The target is a TraB family protein from Chryseobacterium.

Target sequence: MLSFSLVSCQSILAKIVSDKNINKKKLVYKNKQGKYLVYLPTVHIGKKEYYYSIKKEVDSLRKEGFIIAYEGIIFEIEKNDFEKNARKARKIIGYNIANINYNNINSLPKEYSIKNYIVQSNEKTGIVNTDYNVDMSLHDLIEKYELKYGSVILSECDLQTPLSAKYICKEKKKLPKYYFTDELRNNEALTKISLLINKNIVLLYGKGHKFMIHAGLLNNGYELVSGKL

Starting nanobody (both chains are numbered sequentially): QVQLQESGGGLVQAGGSLRLSCAASGTIIQLHYFGWYRQAPGKQREWVAGISSLGSTRYADFVKGRFTISRDNAKNTVFLQMNSLKPEDTAVYYCNRRGGGYGLGGAPWGKGTQVTVSS

Modelled complex:
Amino acid sequence: MLSFSLVSCQSILAKIVSDKNINKKKLVYKNKQGKYLVYLPTVHIGKKEYYYSIKKEVDSLRKEGFIIAYEGIIFEIEKNDFEKNARKARKIIGYNIANINYNNINSLPKEYSIKNYIVQSNEKTGIVNTDYNVDMSLHDLIEKYELKYGSVILSECDLQTPLSAKYICKEKKKLPKYYFTDELRNNEALTKISLLINKNIVLLYGKGHKFMIHAGLLNNGYELVSGKL
Amino acid sequence: QVQLQESGGGLVQAGGSLRLSCAASGTIIQLHYFGWYRQAPGKQREWVAGISSLGSTRYADFVKGRFTISRDNAKNTVFLQMNSLKPEDTAVYYCNRRGGGYGLGGAPWGKGTQVTVSS
């Protein structure tokens, strides 16, 4: 099995999340207005049963009056704007941000699909078109990144490598990708949540953001009342 | 429930201007990427302009330089200022929000507002 080390890591992670009850991983917060936030940390690849459990929780809490807040970068509709920004993002993070699930799926062994592993989608988690996207647009993400670190200059390799292809361009300096993927996006989500302090909220956001989201919720007057970090 | 109400359309001569409004209820426009769309008879609905939660604006190539999207968060309203109108701009105009990278389209469509540009 190979890339065995990569497959072994991902296989172990998928088994851990797919075999566990989501109620053990959720974090419940309460703010000073007496409103609850239920954080359901998510993974991008998981078993069908895992996503069904999330959907059941989302559907149940929506019926109790919770609004659903979710992650999902908003991409430009105009092709040239999208292509430019997507190539800049790919240079920063090393893969096509618009096909993050394709890249993850292409790196997984075939036995993951045989074991009912699937990619995350809004449909499978119970997200509907009236729910609240608390993420950033790709344009704003690039703009804020460039304000802090300067323009992302696309090389000839960056321009000629199709977005559908595996990214092979060499980068001499390690770019601060976690500012792009985590800090900017976490801050946007927390800002949007702060506009909803009078609502009960279910937050569907990747588990990799858990510690920054936790710290931000505490700073915004939430306290953790159930679950372990 | 999310409700979107478009207004401000009408009949205008080529070269003229109109300002469309989209009043939203049941959602907070400041939280969302909002867009204007249009649909001419016999054609598919197409994107015209968008404004992000941070206030950043983007435009379809065919309307750049002539249209300006904006919003008033206190009134929960999105606007489209349309200048230098052409007969090709004749359509029903709709507003809606976007769902994001994993996302669905926006809320249910409103009735729209008719824009007719005479030559």

All structures and binding outcomes here were computed, not measured.

The first candidate combined L31->S and Y33->W in CDR1 and was predicted to associate far less readily than the starting design. L31 had nestled against target Y132, K192, L195 and L196, and Y33 against target I74 and S137. No reliable pose emerged, so lost hydrophobic contact and added bulk both remained possible causes.

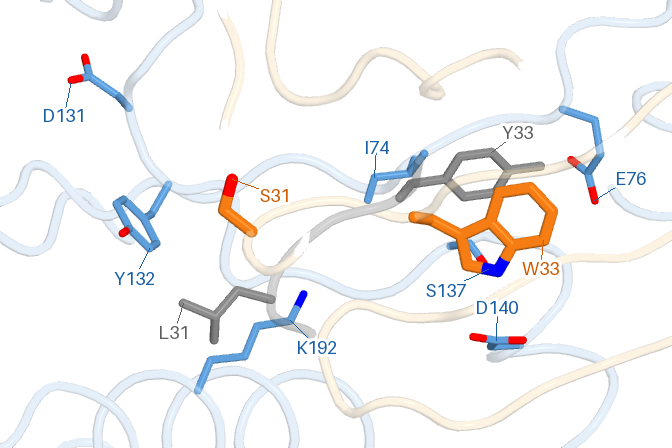
L31->S and Y33->W near target Y132, K192 and I74, with old side chains gray, new ones orange and target residues blue. Here and below, any dashes link polar atoms that lie close in one sampled model; the text goes by what most predictions agree on, which may be fewer bonds.

Pairing S53->L in CDR2 with R97->K in CDR3 probably impaired binding severely. Leucine traded a hydrogen bond to target E188 for packing against target E188, T191 and K192. R97 had hydrogen-bonded to the target backbone at N129, T130 and D131, whereas lysine reached only N129. Arginine's broader head may have suited that loop better, though neither change was tested alone.

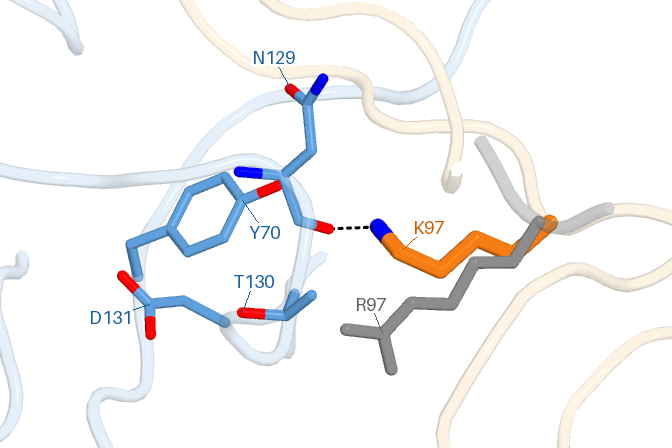
R97->K beside target N129, T130 and D131.

With Y102->W in CDR3, predicted binding came out far stronger than for the starting design. The tyrosine had contacted target H44, E71 and N122. Tryptophan settled elsewhere, against target F75 and F82, and hydrogen-bonded to the backbone of target E76, while binder G101 gained a backbone bond with target F75. A large ring with its own hydrogen-bond donor plausibly suited this aromatic patch. The candidate became the current lead, and W102 was carried forward.

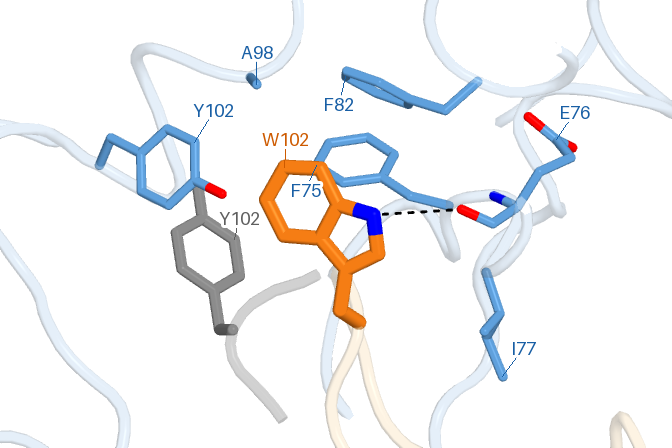
Y102->W near target F75, E76 and F82, with the old binder laid onto the new pose.

The binder carrying L31->I and S53->A roughly matched the current lead in predicted binding. Isoleucine kept all of leucine's contacts, while alanine gave up the hydrogen bond to target E188 and only grazed it. That bond therefore looked dispensable. Neither change was kept.

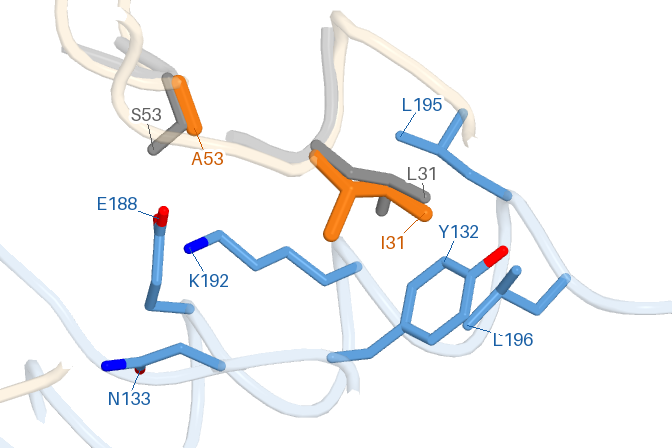
L31->I and S53->A near target Y132, E188, K192 and L196.

Next came Y33->N with R97->G, a variant expected to associate far less readily than the current lead. Asparagine hardly reached target I74 and S137, where the ring had rested, and glycine lost arginine's hold on target T130. The pose shifted, perhaps because two supports went at once.

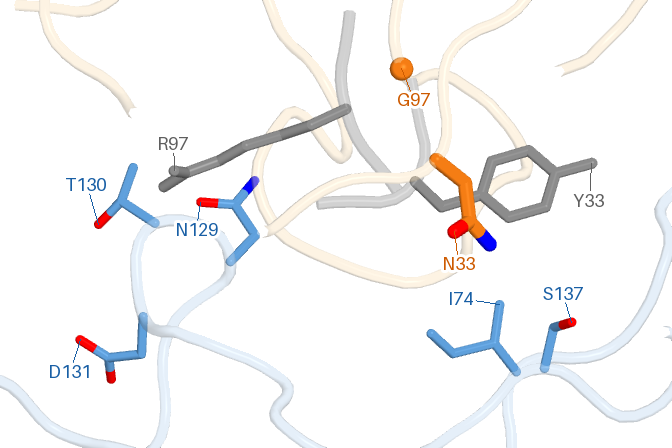
Y33->N and R97->G near target I74, S137 and T130.

H32->S in CDR1, again with R97->G, probably weakened binding greatly. H32 had leaned on target Y132 and R97 had bonded to target T130, but neither replacement held a steady contact. The binder shifted, gaining some contacts elsewhere while Y33 came away from the target. Every candidate lacking R97 had fared badly, although each carried a second change.

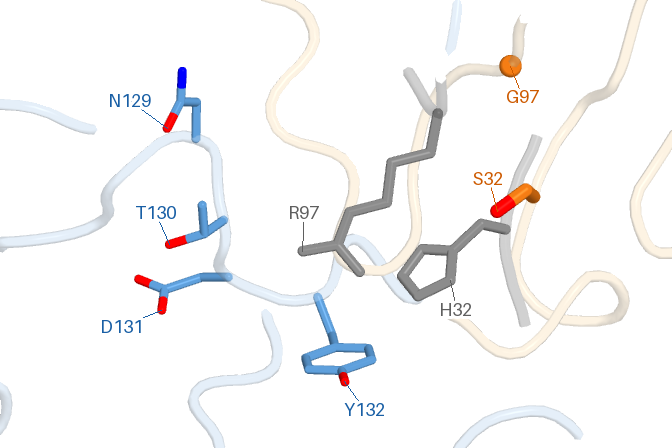
H32->S and R97->G near target Y132 and T130.

With L31->I and H32->Y, computed binding came out far weaker than for the current lead. Both original residues had touched target Y132, and the variant had no dependable pose. Since I31 had been tolerated earlier, suspicion fell on the larger ring at position 32, though it was not tested separately.

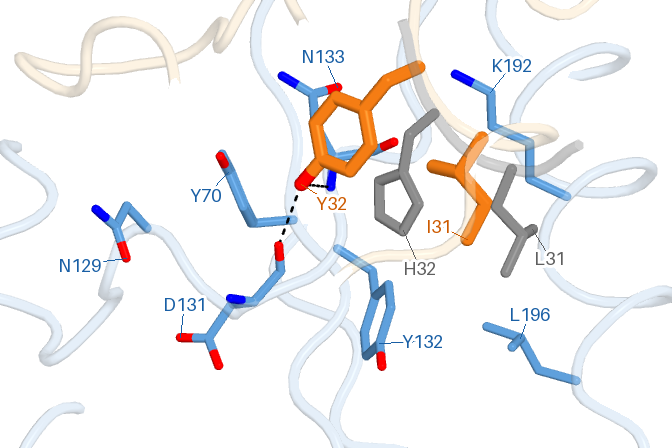
L31->I and H32->Y around target Y132, K192 and L196.

The binder carrying S56->V in CDR2 fell far short of the current lead in predicted binding. Serine's hydroxyl had hydrogen-bonded to target D140. The model could not place the variant with confidence, but valine's branched, nonpolar side chain would offer that acidic group no partner.

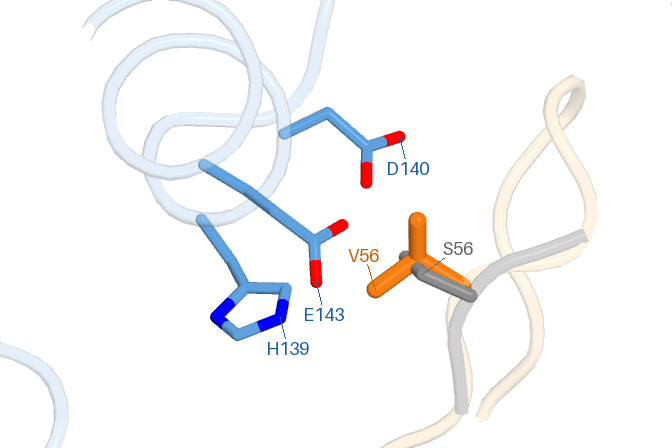
S56->V near target H139, D140 and E143, with the variant laid onto the earlier design's pose.

The S56->H variant was predicted to associate far less readily than the current lead. It too lacked a reliable pose. Histidine can donate a hydrogen bond, so polarity alone seemed insufficient, and its ring may not have fitted where serine met target D140.

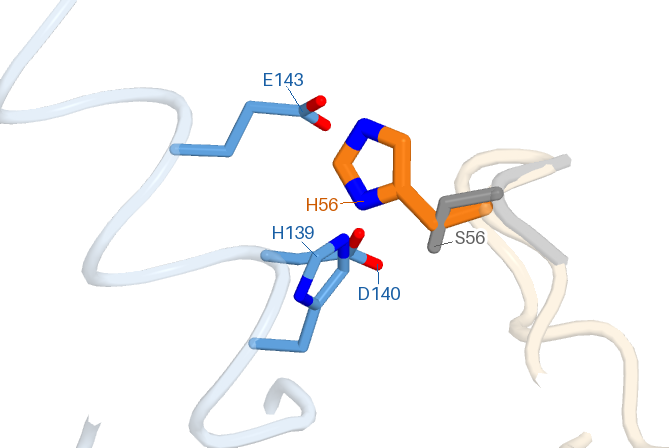
S56->H near target H139, D140 and E143, with the variant laid onto the earlier design's pose.

R58->K in CDR2 together with W102->L probably damaged binding badly. R58 had formed a salt bridge with target D81 and rested on target H139. Lysine kept the charge with less reach, while leucine lacked the ring and donor that W102 had presented to target F75, F82 and E76. No trustworthy pose resulted, and the two effects could not be separated.

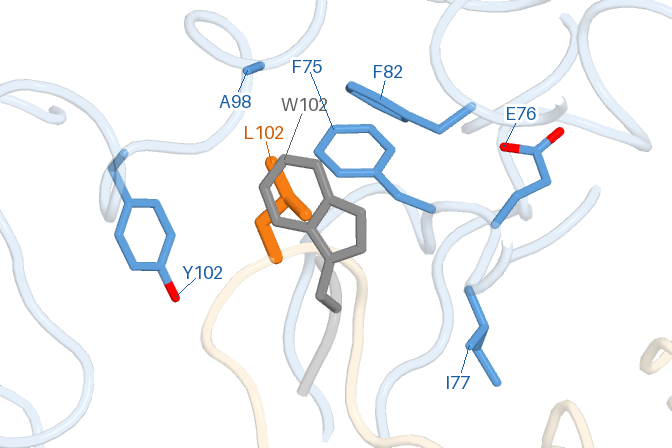
W102->L near target F75, E76 and F82.

With G99->S in CDR3, predicted binding came out about equal to the current lead's. Glycine had only brushed target Y70, I74 and N133, whereas serine made backbone hydrogen bonds to target Y70 and N133. Other CDR3 contacts appeared and R97 lost its packing on target T130, with no clear net benefit. The change was not kept.

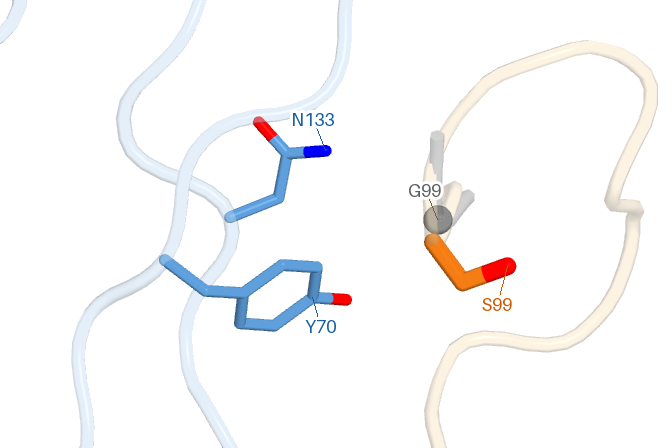
G99->S beside target Y70 and N133.

The binder carrying G106->N in CDR3 performed much like the current lead in modelled binding. Glycine had bonded backbone to backbone with target N129. Asparagine also bonded to that backbone and added some packing, apparently replacing one hold with a comparable one. G106 stayed.

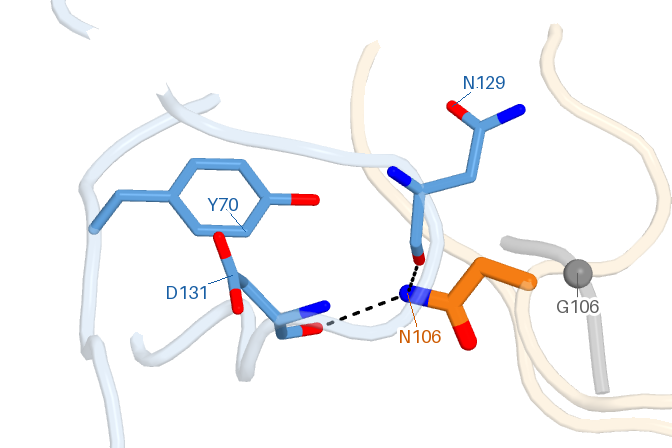
G106->N near target Y70, N129 and D131.

The S56->A variant was expected to associate far less readily than the current lead. Alanine only skimmed target H139, D140 and E143, the hydrogen bond to D140 vanished, and binder Y33 and D61 lost contacts too. Because this change merely removed a hydroxyl, crowding was an unlikely explanation, which pointed to the bond itself.

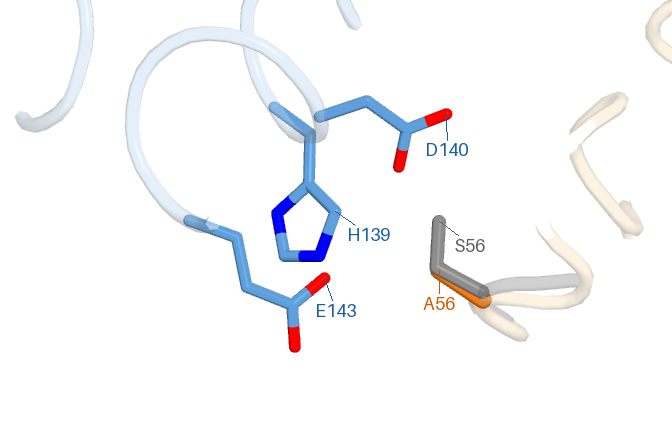
S56->A near target H139, D140 and E143.

S56->R combined with G101->R probably impaired binding heavily. R56 replaced serine's hydrogen bond with salt bridges to target D140 and E188, but sat near the like charge of target K144. R101 rested on target G72 and F75 and kept glycine's backbone bond with F75, losing the one with target I73. The pose moved and CDR1 lost contacts with target K192 and Y132, suggesting that one or both long side chains disturbed the fit.

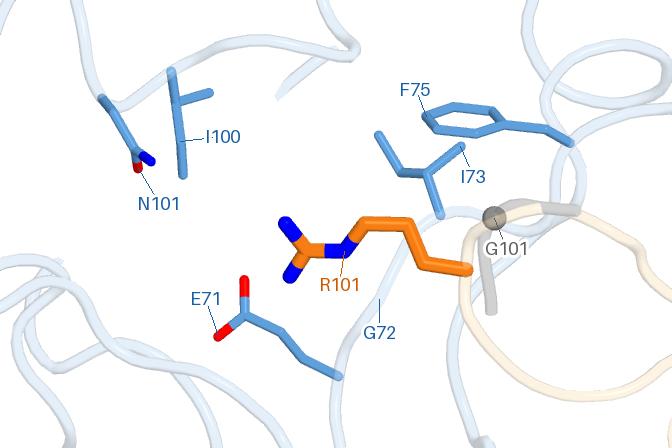
G101->R near target G72, I73 and F75.

With I28->P and F34->W in CDR1, predicted binding came out stronger than for the current lead. Position 28 only grazed target L195 and L196 before and after, and position 34 had no steady target contact either way. Binder T27 gained a hydrogen bond to target Y132, while R97 lost its packing on target T130. The changed residues' own contacts did not explain the gain, though either might have helped shape the loop. Both changes were kept.

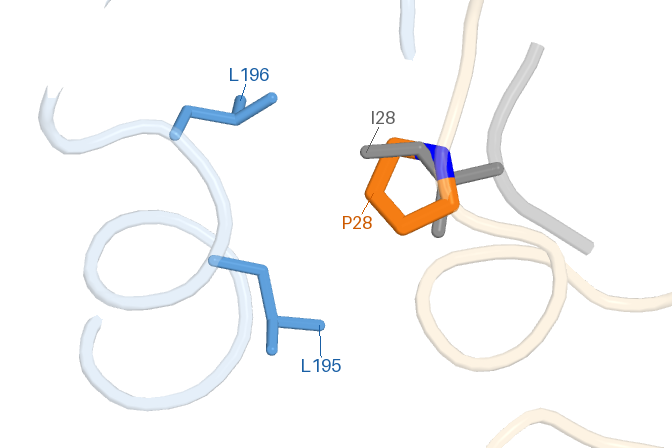
I28->P near target L195 and L196.

The best design overall thus carried I28->P, F34->W and Y102->W. It had a confidently modelled interface and was predicted to bind far better than the start.

Final sequence: QVQLQESGGGLVQAGGSLRLSCAASGTPIQLHYWGWYRQAPGKQREWVAGISSLGSTRYADFVKGRFTISRDNAKNTVFLQMNSLKPEDTAVYYCNRRGGGWGLGGAPWGKGTQVTVSS

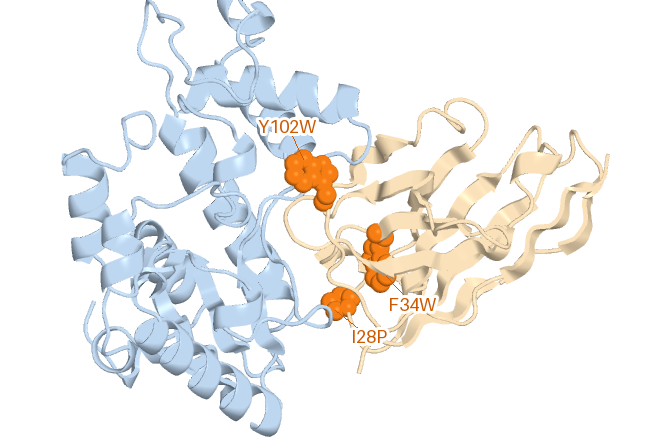
The whole final complex, with the target pale blue, the binder pale orange and side chains that differ from the start as orange spheres.

The predictions favored two features most clearly, each supported by single changes. One was tryptophan at binder position 102, against target F75, I77 and F82. The other was serine at binder position 56, a small hydrogen-bond donor for target D140, where nonpolar or bulkier replacements all fared badly.

Paired changes gave softer evidence for leucine or isoleucine at binder position 31, against target Y132, L195 and L196, and for keeping binder H32 on target Y132 and binder Y33 on target I74. They likewise favored arginine at binder positions 58 and 97, facing target D81 and the T130 backbone, glycine at 101, and the P28 and W34 pair. Binder positions 53, 99 and 106 tolerated the small replacements tried without benefit. On these predictions, a designer should avoid stripping or enlarging the CDR1 side chains at 31 to 33, and should not assume that extra hydrogen bonds or salt bridges will improve the fit.